# Side-chain changes in a minibinder against a germin-like protein

The target was a germin-like protein from flowering plants (Mesangiospermae), possibly just one domain of it.

Target sequence: MNKVGSNVTQVTVAQIAGLNTLGISLVRIDFAPNGQNPPHTHPRATEILTVIEGTLFVGFVTSNQNNNRLISKVLHKGDVFVFPIGLIHFQVNIGHSNAVAIASLSSQNPGVIMSRPGPEPSRDYHTYSRKPRINRS

The starting design was an 85-residue minibinder with two helices: EEEEEEEEEEEEREEEEEEIIKKLEKLFKLLIKLLKKYNSSDGDEEKKEKLLKKMEPVFLAQIEAFIKLLEIEREREEEEEEESQ

A model of the two together, with the target as the first chain:
Amino acid sequence: MNKVGSNVTQVTVAQIAGLNTLGISLVRIDFAPNGQNPPHTHPRATEILTVIEGTLFVGFVTSNQNNNRLISKVLHKGDVFVFPIGLIHFQVNIGHSNAVAIASLSSQNPGVIMSRPGPEPSRDYHTYSRKPRINRS
Amino acid sequence: EEEEEEEEEEEEREEEEEEIIKKLEKLFKLLIKLLKKYNSSDGDEEKKEKLLKKMEPVFLAQIEAFIKLLEIEREREEEEEEESQ
Repeated sequence: MNKVGSNVTQVTVAQIAGLNTLGISLVRIDFAPNGQNPPHTHPRATEILTVIEGTLFVGFVTSNQNNNRLISKVLHKGDVFVFPIGLIHFQVNIGHSNAVAIASLSSQNPGVIMSRPGPEPSRDYHTYSRKPRINRS
Repeated sequence: EEEEEEEEEEEEREEEEEEIIKKLEKLFKLLIKLLKKYNSSDGDEEKKEKLLKKMEPVFLAQIEAFIKLLEIEREREEEEEEESQ
């Protein structure tokens, strides 16, 4: 788990040989209690997420003339939610136990913009964990 | 002279980024506090609903801070491309 209490496991061409020809990809997301997949975006894919275990609070932001609007929902086991392509979105475990979600993305290479790398969590490249650039003391 | 000006601009961006990161840390701590209250309010659906509504502006603030970080990175990338030409 990263320092925000989540872990995203990507399923890529290296894991499933035919994936690069189908235009889709898959991730498994694990959340500790209070764990968060903090705000991020997938610039080349829409994401559809299904809760396998636990309870998630999720949302994405739309922009309307200098005004960000949050569209959010509490998802229980078996519920589905869509994060439109390019929109900044998040998920948070609001339950008492671990939560698990499976998300499908409409590209075999959806990309993730977590902005710049934060702390050095090499196995945590799917959550926003940017450290400030410190060029002095 | 041109290199010194670029170094000063980068230092200003890094200071701005640092302030935004500190804000994100504060917002994360606030979110955890609200989540703990939410999870200790089982049986009180009205209180849980109020707590979820209090979390929404925290998420919006996180996203606004994230947007500022993305814009700073875009500005940095544009300057790096101009320097390489």

The site spanned several of the target's strands and loops. The binder's first helix lay along target residues Val4, Asn34, Gln36 and Ile94, while its second crossed a largely nonpolar surface that included Phe57, Leu70, Phe90, Pro39 and Ile88.

All structures and binding outcomes here were predictions, with no measured affinities behind them. Each mutant carried one change to the binder and was compared with the parent, meaning the best design up to that point.

## 1. Glu56Asn

Glu56, on the binder's second helix, lay against the target's Leu70 and hydrogen-bonded to its Ser72. With asparagine there, the mutant was a much poorer predicted binder and was dropped. It had no reliable modelled pose, so there were no new contacts to read. Asparagine is shorter than glutamate and less comfortable in a helix, so it may have fallen short of Leu70 or unsettled the backbone.

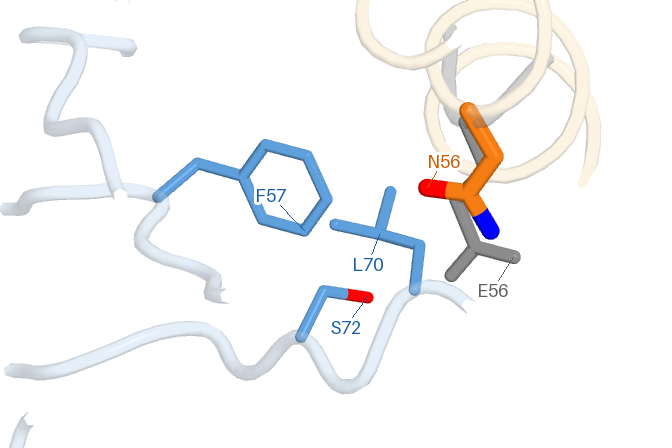
Glu56Asn with target Phe57, Leu70 and Ser72, showing the old side chain in gray, the new one in orange and the target's residues in blue. Here and below, any dashes link polar atoms that lie close in one sampled model; the text goes by what most predictions agree on, which may be fewer bonds.

## 2. Ile67Asn

Further along that helix, Ile67 rested on the target's Ile88. Asparagine made this a far poorer predicted binder, and the parent stayed. The mutant could not be placed on the target with confidence. An amide was probably a bad fit for a spot where two hydrocarbon side chains had met, since burying it costs hydrogen bonds to water.

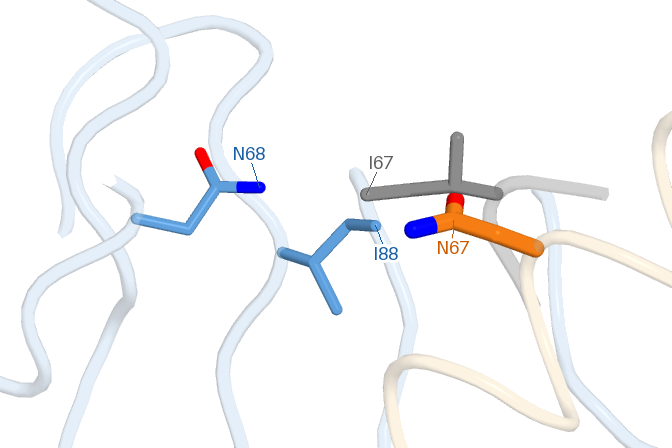
Ile67Asn beside target Asn68 and Ile88.

## 3. Glu17Lys

Glu17, on the first helix, had no consistent contact with the target. Reversing its charge gave a poorer predicted binder, which was set aside. Lys17 made no lasting contact either, so direct contacts did not explain the result. Longer-range repulsion from the target's arginines in this region was one possibility.

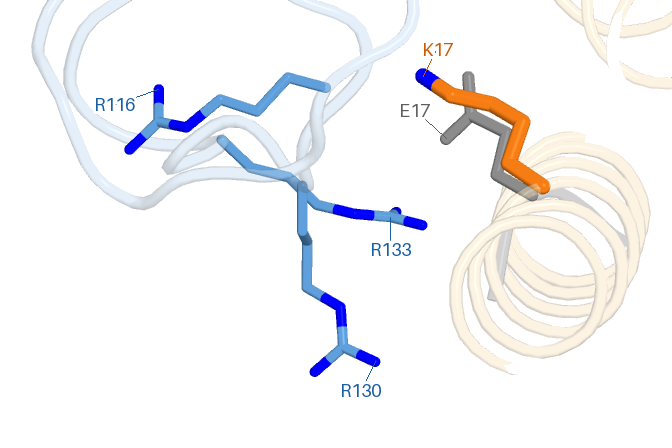
Glu17Lys with target Arg116, Arg130 and Arg133.

## 4. Leu52Phe

Leu52, early in the second helix, sat against the target's Phe57. The phenylalanine mutant was a poorer predicted binder and was not kept. Phe52 still met Phe57, but the binder moved: its Glu56 lost both target Leu70 and Ser72, while its own Leu70 picked up target Ile113. The larger ring may have pushed the helix out of its seat.

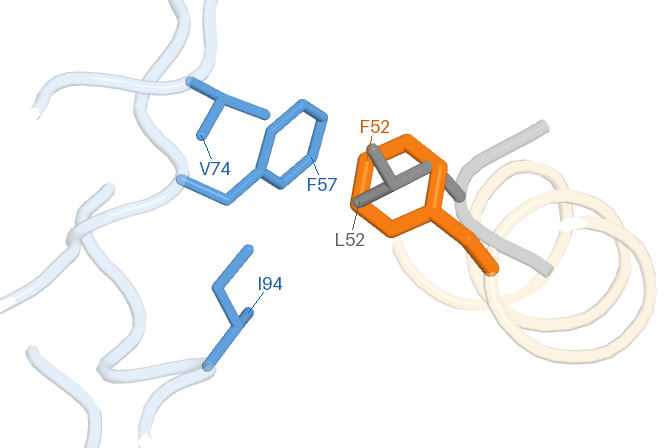
Leu52Phe near target Phe57, Val74 and Ile94.

## 5. Ile67Trp

This change put tryptophan in place of the isoleucine that touched target Ile88. The result was a much poorer predicted binder, so Ile67 stayed. As with asparagine, no trustworthy pose emerged. Since both a small polar residue and a bulky aromatic one fared badly, the position seemed to need a nonpolar side chain of modest size.

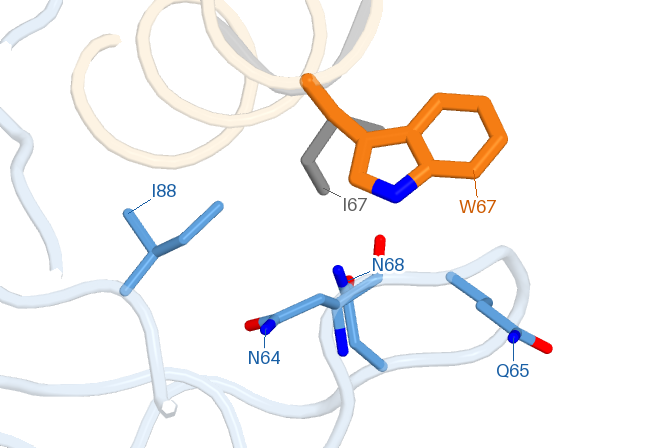
Ile67Trp with target Asn64, Gln65, Asn68 and Ile88.

## 6. Phe59Ile

Phe59, on the second helix, contacted the target's Phe57, Phe90 and Val92. Isoleucine here produced a much better predicted binder, which became the parent. Ile59 kept both target phenylalanines but gave up Val92, and the binder shifted so that its Glu56 also reached Phe57. The smaller side chain probably let the helix settle more snugly against the aromatic patch.

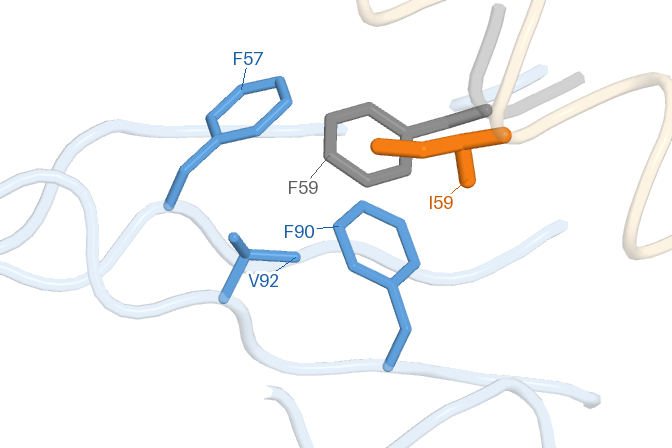
Phe59Ile among target Phe57, Phe90 and Val92.

## 7. Leu60Met

In the new parent, the neighboring Leu60 leaned on the target's Leu70. The methionine mutant was about as good a predicted binder, and leucine was retained. Met60 reached target Val61 and Asn68 as well as Leu70, and binder Leu31 came into contact with target Gln36. The extra packing may have been offset by the cost of ordering a more flexible side chain.

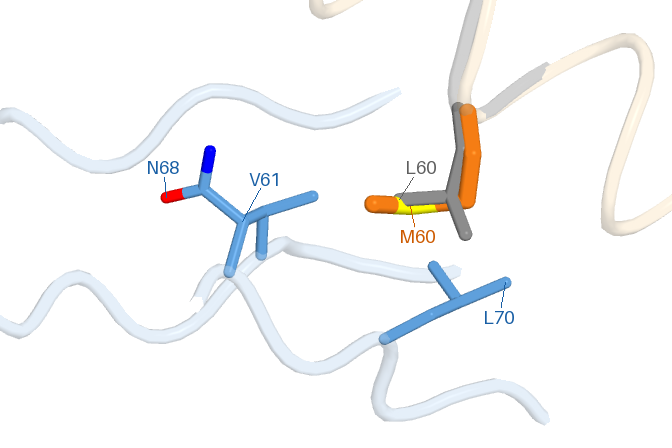
Leu60Met with target Val61, Asn68 and Leu70.

## 8. Glu14Ile

Glu14, on the first helix, did not touch the target in any sustained way. Swapping it for isoleucine left the design neither a better nor a poorer predicted binder, and the parent stood. Ile14 found no regular partner either, which suggested that this position lay outside the interface proper.

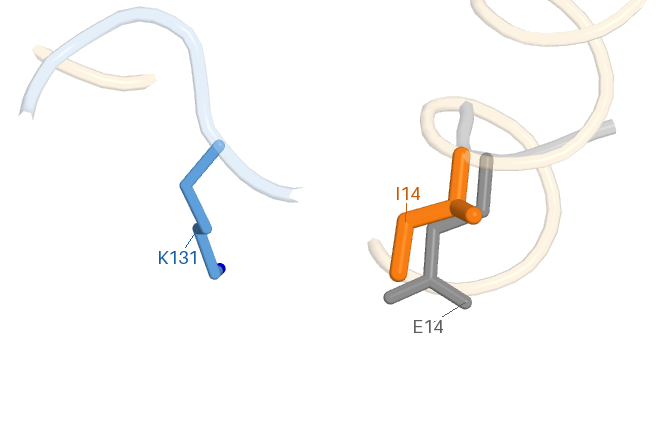
Glu14Ile shown with target Lys131.

## 9. Phe28Met

Phe28, on the first helix, lay against the target's Val4 and Gln36. With methionine the mutant was a better predicted binder, and it took over as the parent, carrying Ile59 with it. Met28 touched the same residues, although the binder's position shifted. The contacts alone did not explain the gain, but a slim, flexible side chain may have fitted this surface more easily than a rigid ring.

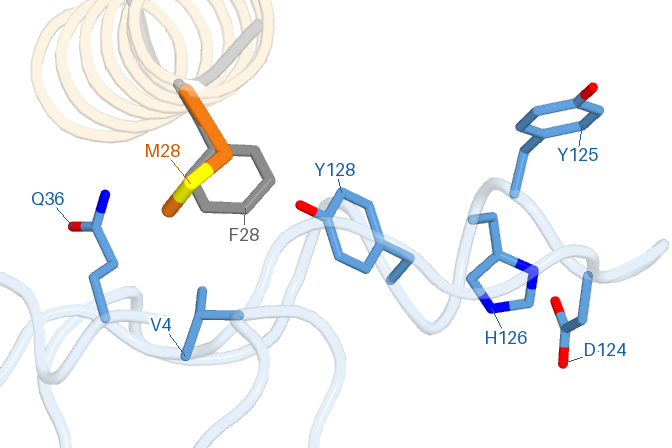
Phe28Met with target Val4, Gln36, Asp124, Tyr125, His126 and Tyr128.

## 10. Leu35Asn

Leu35, later in the first helix, nestled against the target's Asn34, Val92 and Ile94. Asparagine gave a comparable predicted binder and was not carried forward. Asn35 lost Val92 but kept Ile94, and it hydrogen-bonded to target Asn34 and the backbone of Asn93. Binder Ile32 and Lys36 also packed against target Asn34, and binder Leu52 against Val74. At this partly polar spot, hydrogen bonds apparently made up for the lost nonpolar contact.

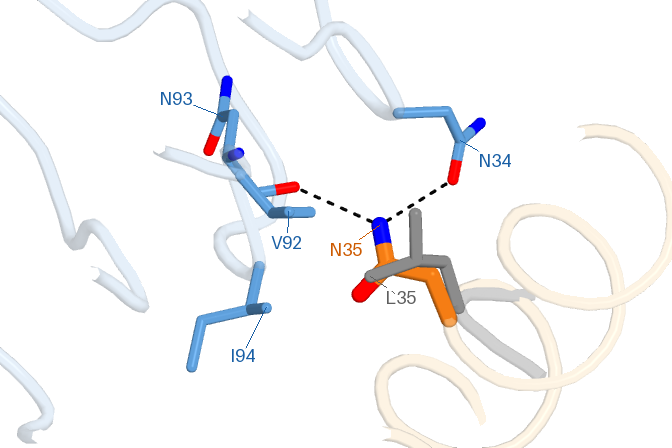
Leu35Asn beside target Asn34, Val92, Asn93 and Ile94.

## 11. Leu69Gln

Leu69, on the second helix, touched the target's Ile134. As a predicted binder, the glutamine mutant was level with the parent, which stayed. Gln69 instead lay against target Arg116 and hydrogen-bonded to its backbone, while binder Met28 lost target Gln36. Glutamine seemed long enough to find another partner, making a roughly even trade.

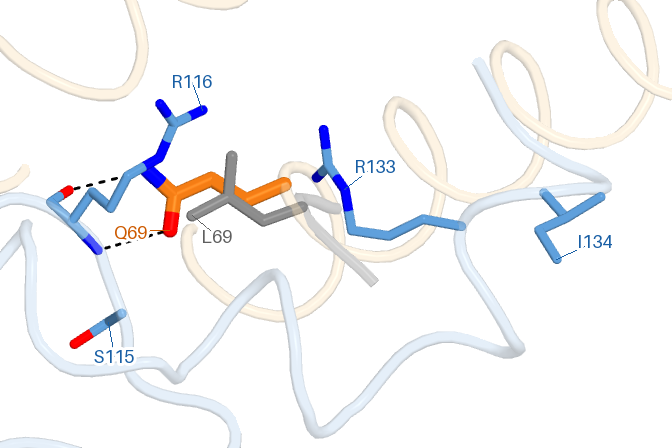
Leu69Gln with target Ser115, Arg116, Arg133 and Ile134.

## 12. Leu70Phe

The binder's Leu70 also rested on target Ile134. A much poorer predicted binder came of changing it to phenylalanine, and leucine was kept. Phe70 held no stable contact with the target, the pose moved, and binder Phe66 lost target His40. The ring probably could not fit where leucine had, and it may have disturbed the packing one helical turn away.

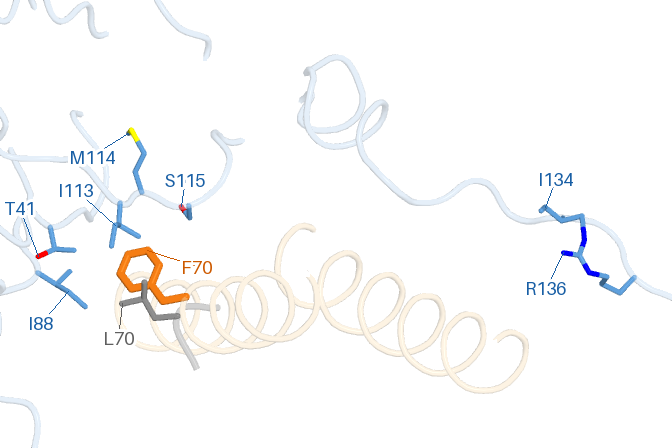
Leu70Phe with target Thr41, Ile88, Ile113, Met114, Ser115, Ile134 and Arg136.

## 13. Ile32Val

Ile32, on the first helix, only grazed the target's Asn34. Trimming it to valine gave an essentially unchanged predicted binder, so the parent remained. Val32 brushed Asn34 just as lightly, and the missing methyl group likely mattered little. Elsewhere, binder Glu14 met target Arg130 and binder Glu18 formed a salt bridge with Arg133, without evident benefit.

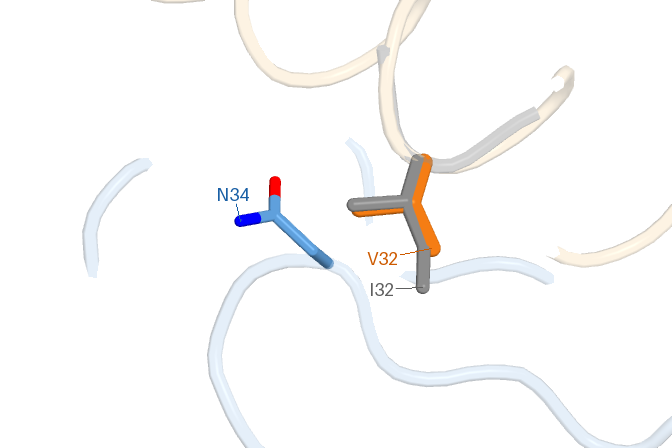
Ile32Val next to target Asn34.

## 14. Glu56Met

In this parent, Glu56 lay against the target's Phe57 and Leu70 and hydrogen-bonded to its Ser72. Methionine yielded a similar predicted binder and was not adopted. Met56 kept the packing but lost the hydrogen bond, and the salt bridge between binder Glu18 and target Arg133 appeared again. Taken with the asparagine result on an earlier parent, this suggested that a long, helix-friendly side chain mattered more than the charge or the bond to Ser72.

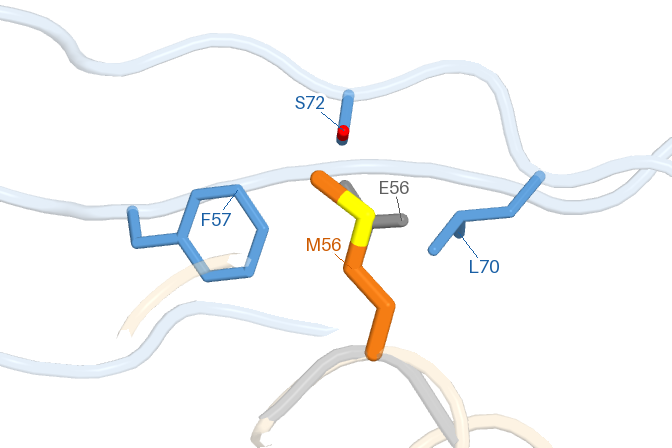
Glu56Met with target Phe57, Leu70 and Ser72.

## 15. Phe66Ala

Phe66, on the second helix, was surrounded by the target's Pro39, His40, Ile88, Ile113, Met114, Ser115 and Ile134. Cutting it back to alanine made a far poorer predicted binder, and the parent was kept. Ala66 touched only Ser115, and the binder shifted. The ring had most likely served as an anchor, filling a pocket that a methyl group could not.

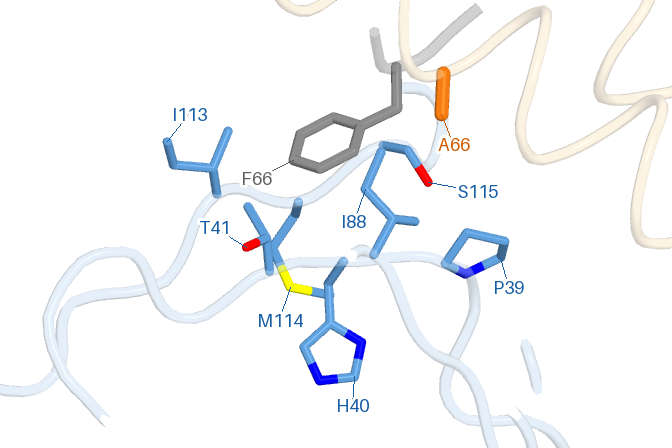
Phe66Ala among target Pro39, His40, Thr41, Ile88, Ile113, Met114 and Ser115.

## 16. Leu69Ile

Here Leu69, in contact with target Ile134, was exchanged for its isomer. The mutant was a poorer predicted binder and was discarded. Ile69 had no persistent target contact, and the pose moved, with binder Phe66 gaining target Thr41. Isoleucine branches close to the backbone, so it probably lacked the reach that let leucine and glutamine each find a partner.

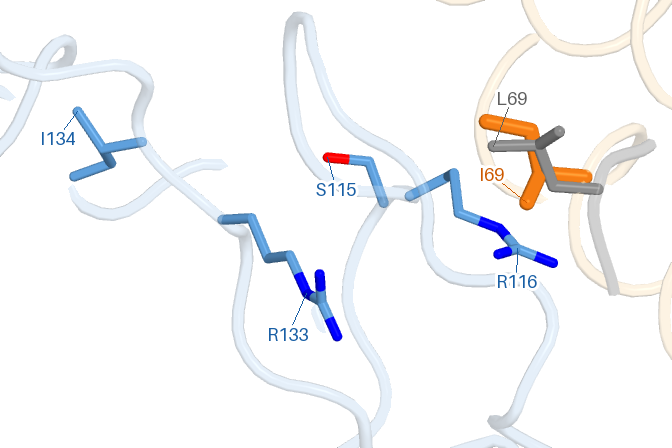
Leu69Ile with target Ser115, Arg116, Arg133 and Ile134.

## What this target wanted from a binder

The best design carried Phe59Ile and Phe28Met. It was a much better predicted binder than the starting design, with a confidently modelled interface.

Final sequence: EEEEEEEEEEEEREEEEEEIIKKLEKLMKLLIKLLKKYNSSDGDEEKKEKLLKKMEPVILAQIEAFIKLLEIEREREEEEEEESQ

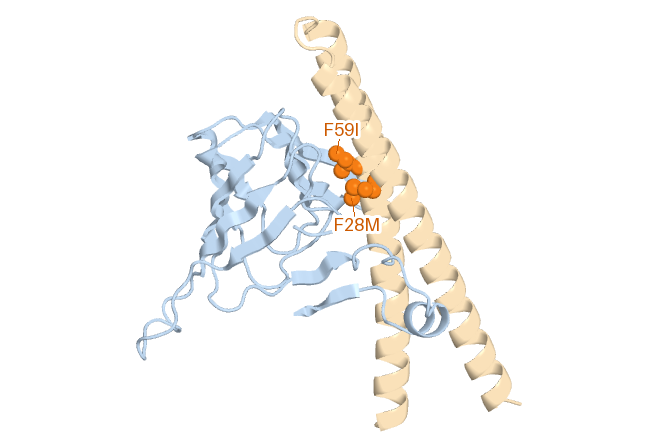
The whole final complex, with the target in pale blue, the binder in pale orange and the side chains that differ from the start as orange spheres.

The predictions favored a closely fitted, mostly nonpolar face on the binder's second helix. Its center was the large ring of Phe66, in the pocket around target Pro39, Ile88 and Ile113, supported by medium-sized aliphatic residues: Ile67 on target Ile88 and Leu70 on target Ile134. Against target Phe57, they preferred binder Leu52 and Ile59 to phenylalanines. Binder positions 56 and 69 appeared to need reach, but accepted either polar or nonpolar side chains.

On the first helix, the predictions favored flexible Met28 against target Val4 and Gln36, and position 35 took either leucine or a hydrogen-bonding asparagine. Binder positions 14, 32 and 60 tolerated the changes tried. Binder Gln62 and Asp42 hydrogen-bonded to target Gln36 and His96, respectively, but were never varied.

The predictions argued against emptying the pocket at binder position 66, adding aromatic bulk at 52, 67 or 70, and placing asparagine at 56 or 67, isoleucine at 69 or lysine at 17. Overall, they favored side chains that matched the available space over those that simply touched more of the target.